Side-chain swaps in an antibody Fv against a MoaD/ThiS family protein

The target was a MoaD/ThiS family protein from a Desulfurococcaceae archaeon: MVRVIYAGALRELAGVAEDVLRLPGGEVGLGELLRRLVVLRPGLALAERVSPMIWVFVNGRQVLPTDSVRVRDGDTVLLMPPLYEGG

The starting Fv, numbered sequentially along its heavy (H:) and light (L:) chains, was: VH: QVQLVQSGAEVKKPGASVKVSCKASGYTSTNAIAHWVRQAPGQGLEWMGEININTGKTNYNEKFNTRVTMTRDTSTSTVYMELSSLRSEDTAVYYCVLELFWNYAGANTYWGQGTTVTVSS VL: DIQLTQSPSFLSASVGDRVTITCSASTSMFNLEWYQQKPGKAPKLLIYTTSMLQSGVPSRFSGSGSGTEFTLTISSLQPEDFATYYCHQKDSLPFTFGQGTKLEIK

The two are predicted to dock like this:
């Protein structure tokens, strides 16, 4: 099981605070996980209109969707828009 | 709007090398991977490897690992695949494939037109 | 490596028929894709994430499956559906394709 947490505006786009997904092979590439999340939560297809860059964290470490990152059973994936508040 | 245009057909002798280019346009995301897929005449599709457009990091199918090199030039939005020590079995159409992430507004995988490479003595 | 085995390798059917192509994976899959390829052209993505129809693809195409068994269905075969069909996985490196199913229209 992988736990996916939606933060900020992504929580409203997804319609839920989190998802828990089964990994049939015990692991999967991050890119394929993200594609499945958009199918599960169609509102996430609008995420690029809210922010041109969405931050992805796997177990607290920031990653890119294009990294050769494997997500495994027990992992937590956090999706959040970047914080633009500076002042 | 995303378009991939590959370099023209090549005829090579066994033992030579070939370098195929693929110029991409119509996207601005750094979250992109380019893949190369080949197809021998009358045969199926074979994934050769990938290159991360942002970092230049590669993952090759081990079948080609000692003979294939993939590179990119971010200033020209072009990716390259070079295959060395060519054999007649390398005669195929070579496709570049661009995979975009976070661009969920429809199609996020794009194919070039293909480049025919013929290896003959 | 994840092996994808398609069935049948060759299929002949009439316009209007319902056609089903099967892809069996050597391990349980998270996602599966289906491609259509016509002679002399690049493959065209039909189905991504097992069941999602790619933009611009006719609704007569559908995908389903889970675990190790997946299907592509054409609900009412049209003359333009003559092509070779491939399943494809990107769950695990190296990425792989099924061997293909050549569909001929009677």
């Amino acid at each position: 099981m992988v736990r996916v947490i939606y933060a900020g505006a992504l929580r409203e786009l997804a319609g839920v605070a989190e998802d828990v997904l089964r990994l049939p092979g015990g692991e999967v590439g991050l890119g394929e996980l993200l594609r499945r999340l958009v199918v599960l939560r169609p509102g996430l297809a609008l995420a690029e209109r809210v922010s041109p860059m969405i931050w992805v964290f796997v177990n607290g470490r920031q990653v890119l969707p294009t990294d050769s990152v494997r997500v495994r059973d027990g992992d937590t994936v956090l999706l959040m828009p970047p914080l633009y508040e500076g002042g | 709007q995303v378009q991939l245009v590959q370099s023209g057909a090549e005829v090579k002798k066994p033992g030579a090398s070939v370098k195929v280019s693929c110029k991409a346009s119509g996207y601005t995301s750094t979250n992109a991977i380019a893949h190369w897929v080949r197809q021998a005449p009358g045969q199926g599709l074979e994934w050769m490897g990938e290159i991360n457009i942002n970092t230049g990091k590669t993952n090759y199918n081990e079948k080609f690992n000692t003979r294939v090199t993939m590179t990119r030039d971010t200033s020209t939005s072009t990716v390259y695949m070079e295959l060395s020590s060519l054999r007649s079995e390398d005669t195929a159409v070579y496709y570049c494939v661009l995979e975009l992430f976070w661009n969920y507004a429809g199609a996020n995988t794009y194919w070039g037109q293909g480049t025919t490479v013929t290896v003959s003595s | 490596d994840i092996q994808l085995t398609q069935s049948p390798s060759f299929l002949s059917a009439s316009v209007g028929d319902r056609v089903t192509i099967t892809c069996s994976a050597s391990t349980s899959m998270f996602n599966l894709e289906w491609y259509q390829q016509k002679p002399g052209k690049a493959p065209k993505l039909l189905i991504y994430t097992t069941s999602m129809l790619q933009s611009g693809v006719p609704s007569r195409f559908s995908g389903s499956g889970s675990g190790t068994e997946f299907t592509l269905t054409i609900s009412s075969l049209q003359p333009e559906d003559f092509a070779t069909y491939y399943c494809h996985q990107k769950d695990s490196l190296p990425f792989t394709f099924g061997q293909g199913t050549k569909l001929e229209i009677k």

All structures and outcomes here were computed, and none was checked by experiment.

The first variant, H:N52L + L:F30L, had far lower predicted affinity than the starting design, which served as the reference. H:Asn52 had hydrogen-bonded to target Thr66, which a leucine side chain cannot do. L:Phe30 had lain against target Leu23, Pro24, Val28, Glu32, Leu33 and Arg36, a patch leucine may fill less well. No reliable pose emerged, so both explanations were inferences.

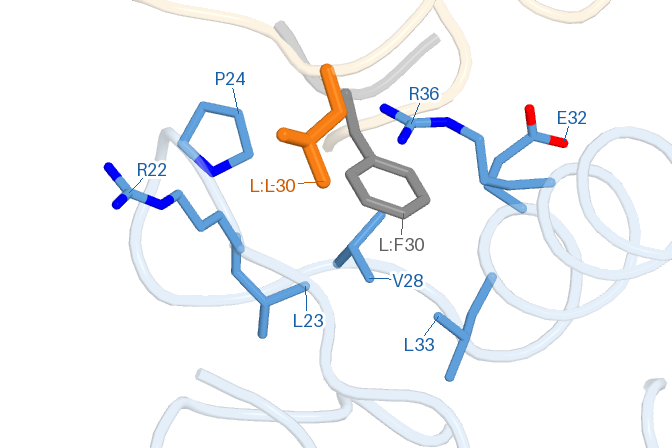
L:F30L is overlaid on the reference pose, with the old side chain gray, the new one orange and target residues, including Leu23, Val28 and Arg36, blue. Throughout, dashed lines are the polar contacts of just the one model drawn; some don't hold up in repeat predictions, and the text doesn't count them.

With H:A32S + L:T49E, the modelled complex weakened greatly and its geometry became uncertain. H:Ala32 had only grazed target Thr66, while L:Thr49 had rested against target Arg36 and Val39. Despite the nearby arginine, glutamate may have been costly to bury beside the valine.

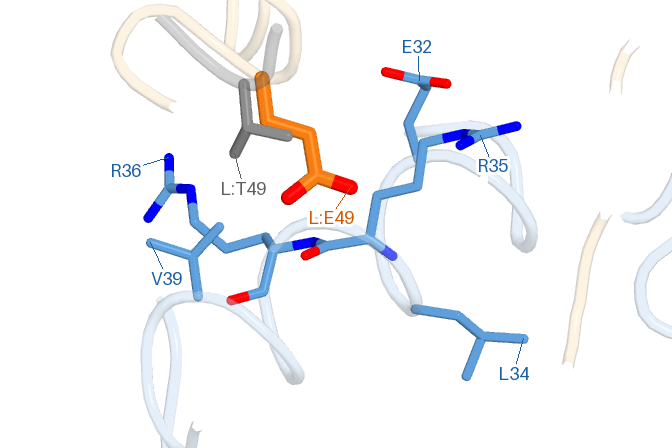
L:T49E is overlaid near target Arg35, Arg36 and Val39.

Against the reference, H:Y104R + L:F30Y was predicted to bind far worse. H:Tyr104 had lain at the edge of target Ala45 and Glu48, and no dependable pose showed arginine pairing with that glutamate. At L:30, the added hydroxyl may have suited the largely nonpolar patch poorly.

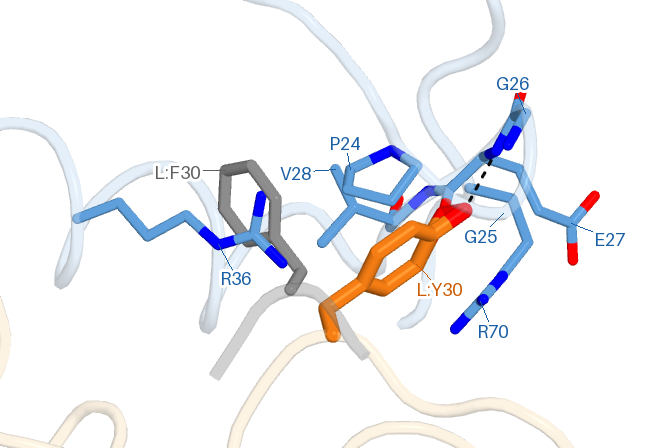
L:F30Y is shown with target Pro24, Val28 and Arg36.

Carrying H:E50T + L:S28F, the binder was expected to bind much more weakly. H:Glu50 had scarcely reached target Ser68, and L:Ser28 had sat against target Pro24. Phenylalanine might have crowded that loop, but the variant could not be placed with confidence.

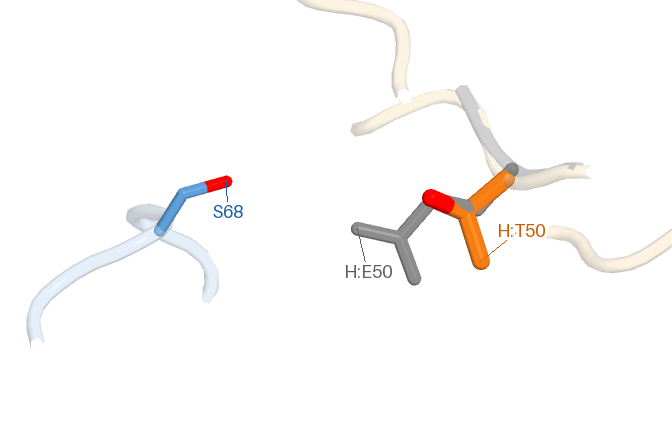
H:E50T is overlaid beside target Ser68.

With L:S28I + L:T49E introduced, predicted affinity fell steeply and no clear binding mode remained. Isoleucine added bulk where serine had met target Pro24. Glutamate at L:49 had now fared badly with different partners, which suggested, without proving, that its charge was unwelcome near target Val39.

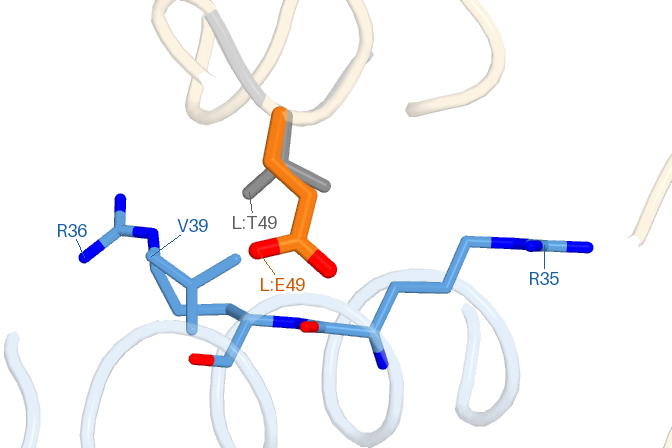
L:T49E is overlaid beside target Arg35, Arg36 and Val39.

The H:Y104F + L:F30Y change sharply decreased computed affinity. It removed a hydroxyl at the rim of the interface and added one to the ring that had covered target Leu23 and Val28. The latter seemed the likelier cause, though no trustworthy structure confirmed it.

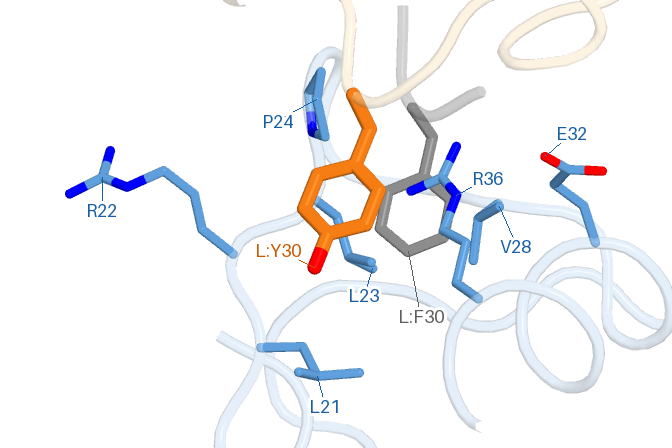
L:F30Y is shown with target Leu23, Pro24, Val28 and Arg36.

Owing to L:D91Y + L:S92Y, the predicted complex became much weaker, with no settled pose. In the third light-chain loop, the backbone of L:Asp91 had hydrogen-bonded to target Arg70, which L:Ser92 only brushed. Adjacent tyrosines may have displaced that backbone, outweighing any relief of repulsion from target Glu32.

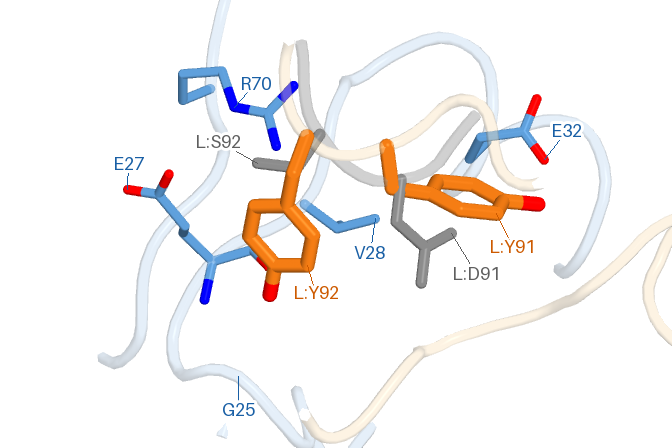
L:D91Y + L:S92Y is overlaid near target Val28, Glu32 and Arg70.

Compared with the reference, L:N31S + L:M52F bound far worse in the prediction. L:Asn31 had hydrogen-bonded to target Glu32 and Arg36, and L:Met52 had leaned on target Val39. Serine may have been too short and phenylalanine too bulky, but the new contacts could not be resolved.

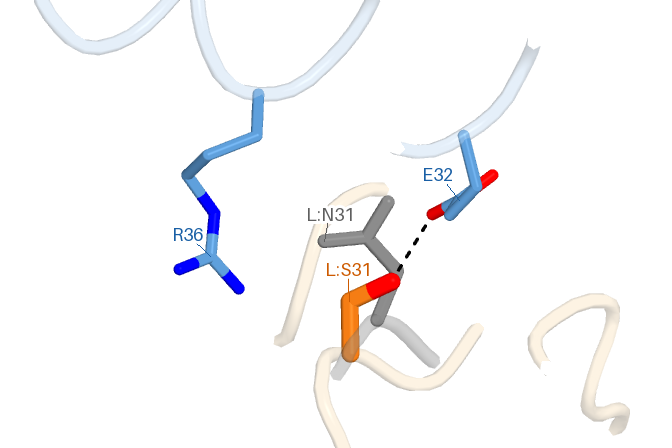
L:N31S is shown with target Glu32 and Arg36.

The binder carrying H:N31F + L:K90S was predicted to be much weaker than the reference and lacked a credible pose. H:Asn31 had only skimmed target Leu64, Pro65 and Thr66. L:Lys90 had formed a salt bridge with target Glu32, and removing it plausibly left the nearby binder acids H:Glu99, L:Glu33 and L:Asp91 uncompensated.

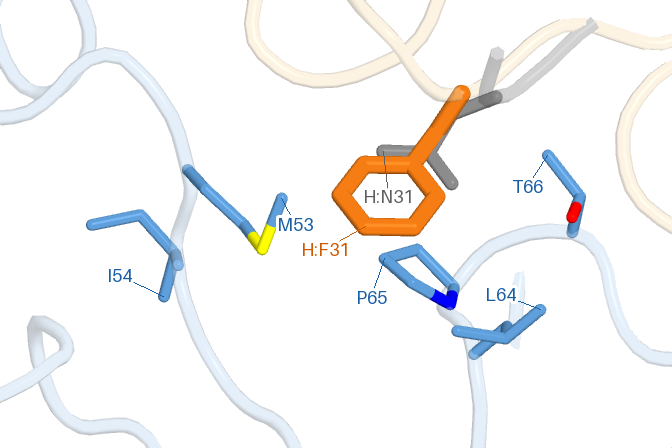
H:N31F is shown with target Leu64, Pro65 and Thr66.

Once H:T109S + L:D91G was introduced, modelled affinity dropped sharply. H:Thr109 had made marginal contact with target Arg35. Glycine at L:91 removed an acid near target Glu32 but may have loosened the backbone that bonded to target Arg70. The pose was too uncertain to tell.

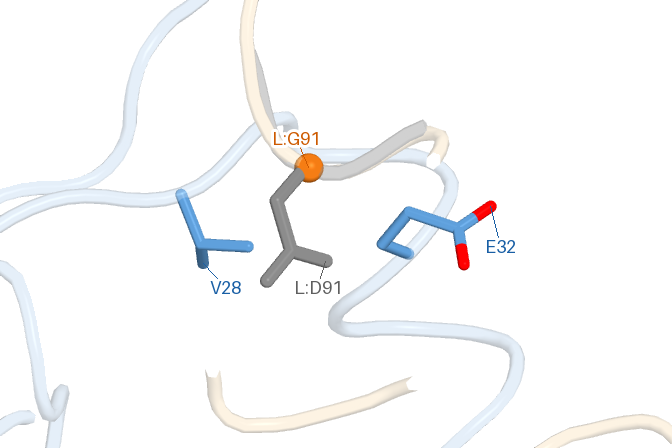
L:D91G is overlaid near target Val28 and Glu32.

The H:Y104L + L:N31S change decreased predicted affinity. H:Leu104 reached a hydrophobic patch of target Leu34, Ile54 and Leu79, and H:Asn103 gained contact with target Glu48. However, L:Ser31 kept a hydrogen bond to target Glu32 while losing those to its backbone and to target Arg36. H:Asn52 also lost a bond to target Thr66, and H:Trp102 left target Leu34. These losses apparently outweighed the new packing.

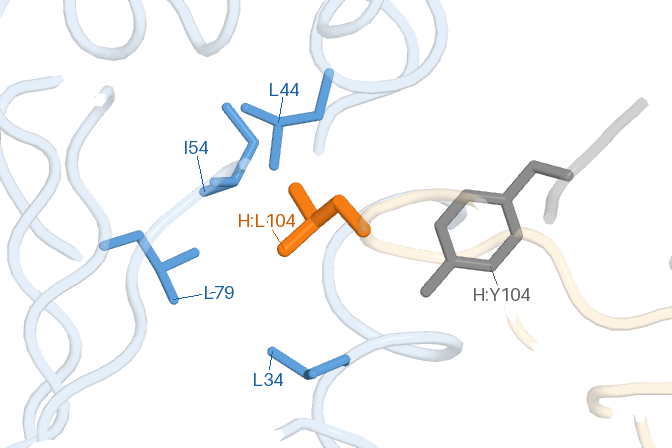
H:Y104L is shown in the variant's pose with target Leu34, Ile54 and Leu79.

With L:F30Y + L:S92Y, the computed complex weakened severely and gave no reliable arrangement. The swap at L:92 put a large ring where serine had just reached target Arg70. Every variant with L:Tyr30 had now done badly, pointing to a preference for phenylalanine, although that swap was never tested alone.

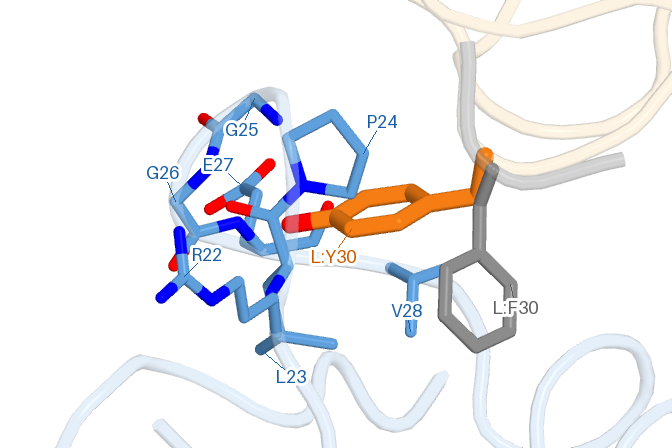
L:F30Y is overlaid near target Leu23, Pro24 and Val28.

Relative to the reference, H:Y104H + L:D91S was expected to bind far worse. Once more, removing the aspartate near target Glu32 brought no evident benefit, here alongside a smaller ring at peripheral H:104. Without a dependable pose, the contacts did not explain so large a loss.

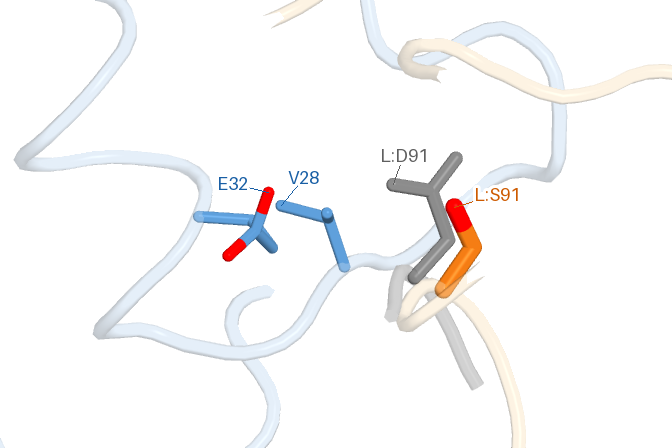
L:D91S is overlaid near target Val28 and Glu32.

Carrying H:W102L + L:M52V, the binder was predicted to bind better, and it became the new reference. In the third heavy-chain loop, H:Trp102 had contacted target Leu34, Ile54, Pro65 and Leu79, and leucine retained Ile54 and Pro65. L:Val52 met target Val39 as methionine had. Compact aliphatic side chains may have fitted these nonpolar surfaces more easily, but no new contact explained the gain, and neither swap could be credited alone.

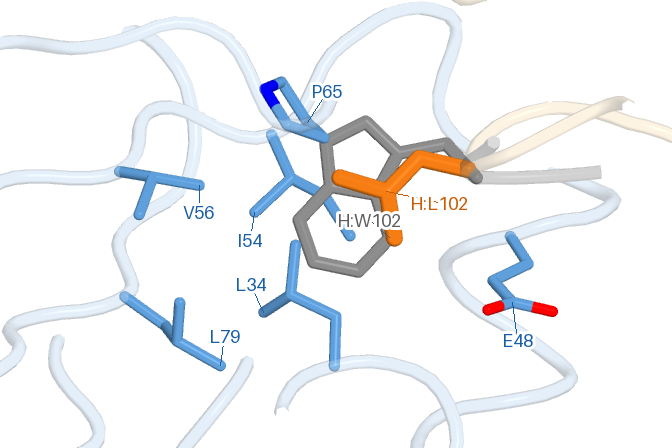
H:W102L is shown with target Leu34, Ile54, Pro65 and Leu79.

With H:E99W + L:Y48E added to this reference, predicted affinity fell a long way and the pose became unreliable. Tryptophan removed the salt bridge from H:Glu99 to target Arg35, which probably mattered more than the repulsion from target Glu32. An acid at framework position L:48, where tyrosine had grazed the same arginine, evidently did not compensate.

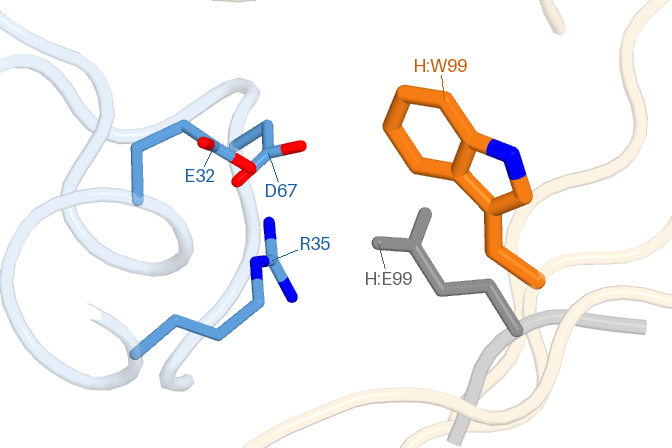
H:E99W is shown with target Glu32, Arg35 and Asp67.

The H:A32P + H:T55W change greatly reduced modelled affinity, and the binder adopted a different pose. H:Ala32 and H:Thr55 had lightly touched target Thr66 and Leu64, respectively. H:Pro32 made no lasting contact, while H:Trp55 settled against target Ser51 and Pro52. Proline may have distorted its loop, or tryptophan may have favored a poorer orientation.

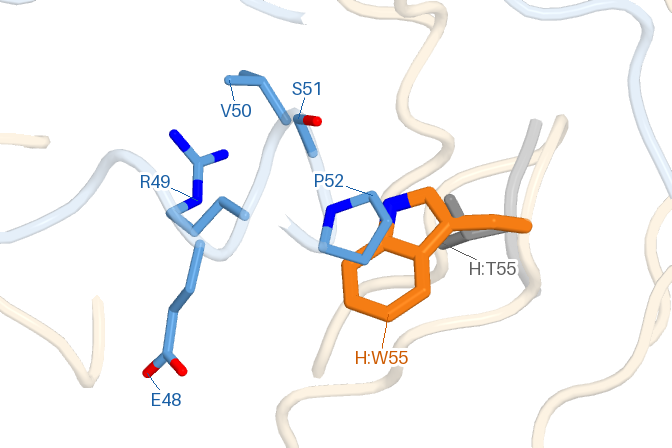
H:T55W is shown in the variant's pose with target Ser51 and Pro52.

Owing to H:N52K + H:F101L, the predicted complex strengthened, and both swaps were kept. In the reference, H:Asn52 had hydrogen-bonded to target Thr66. The longer lysine lay against that residue, bonded to its backbone and also bonded to target Ser68. H:Leu101 kept phenylalanine's contacts with target Gly31 and Thr66 but not Arg35. H:Asn54 gained packing and a hydrogen bond with target Thr66, while L:Phe30 lost target Pro24. The richer polar network plausibly helped, though the swaps were not tested separately.

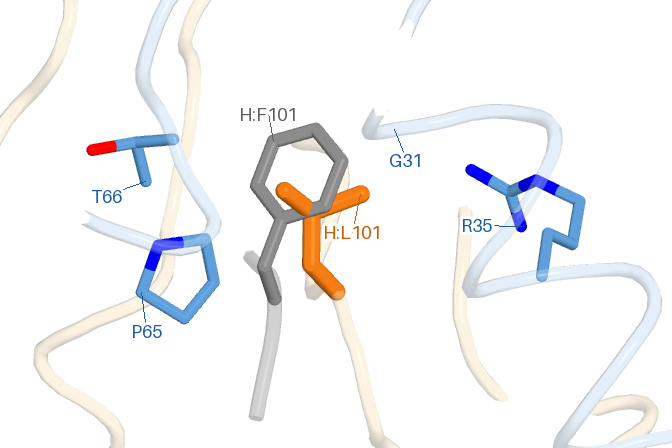
H:F101L is shown with target Gly31, Arg35, Pro65 and Thr66.

The best design combined H:N52K + H:F101L + H:W102L + L:M52V and was predicted to bind far better than the start, with a confidently modelled interface: VH: QVQLVQSGAEVKKPGASVKVSCKASGYTSTNAIAHWVRQAPGQGLEWMGEIKINTGKTNYNEKFNTRVTMTRDTSTSTVYMELSSLRSEDTAVYYCVLELLLNYAGANTYWGQGTTVTVSS VL: DIQLTQSPSFLSASVGDRVTITCSASTSMFNLEWYQQKPGKAPKLLIYTTSVLQSGVPSRFSGSGSGTEFTLTISSLQPEDFATYYCHQKDSLPFTFGQGTKLEIK

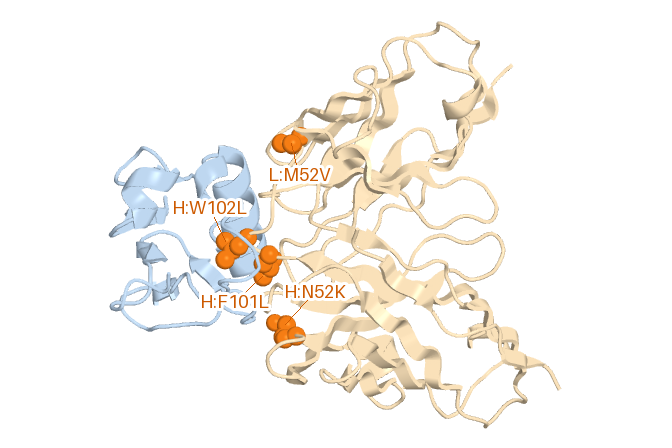
The final complex is shown with the target pale blue, the binder pale orange and the changed side chains as orange spheres.

Overall, the predictions favored hydrogen-bonding side chains facing the target's Thr66 and Ser68 loop, supplied by H:Lys52, H:Asn54 and H:Asn59. Along the charged target helix they favored complementary partners: L:Lys90 for Glu32, H:Glu99 for Arg35, and L:Asn31 bridging Glu32 and Arg36. The preferred packing came from L:Phe30 against target Leu23, Val28 and Leu33, from H:Leu101 against target Gly31 and Thr66, and from H:Leu102 against target Ile54, Pro65 and, in the final model, Leu34. Compact side chains at L:49 and L:52 suited target Val39.

The predictions disfavored variants that removed either salt bridge, replaced L:Phe30, L:Asp91 or H:Tyr104, shortened L:Asn31, put glutamate at L:49, or added large rings at rim positions such as L:28, L:92 and H:55. Because every variant paired swaps, each of these single-position preferences remained an inference.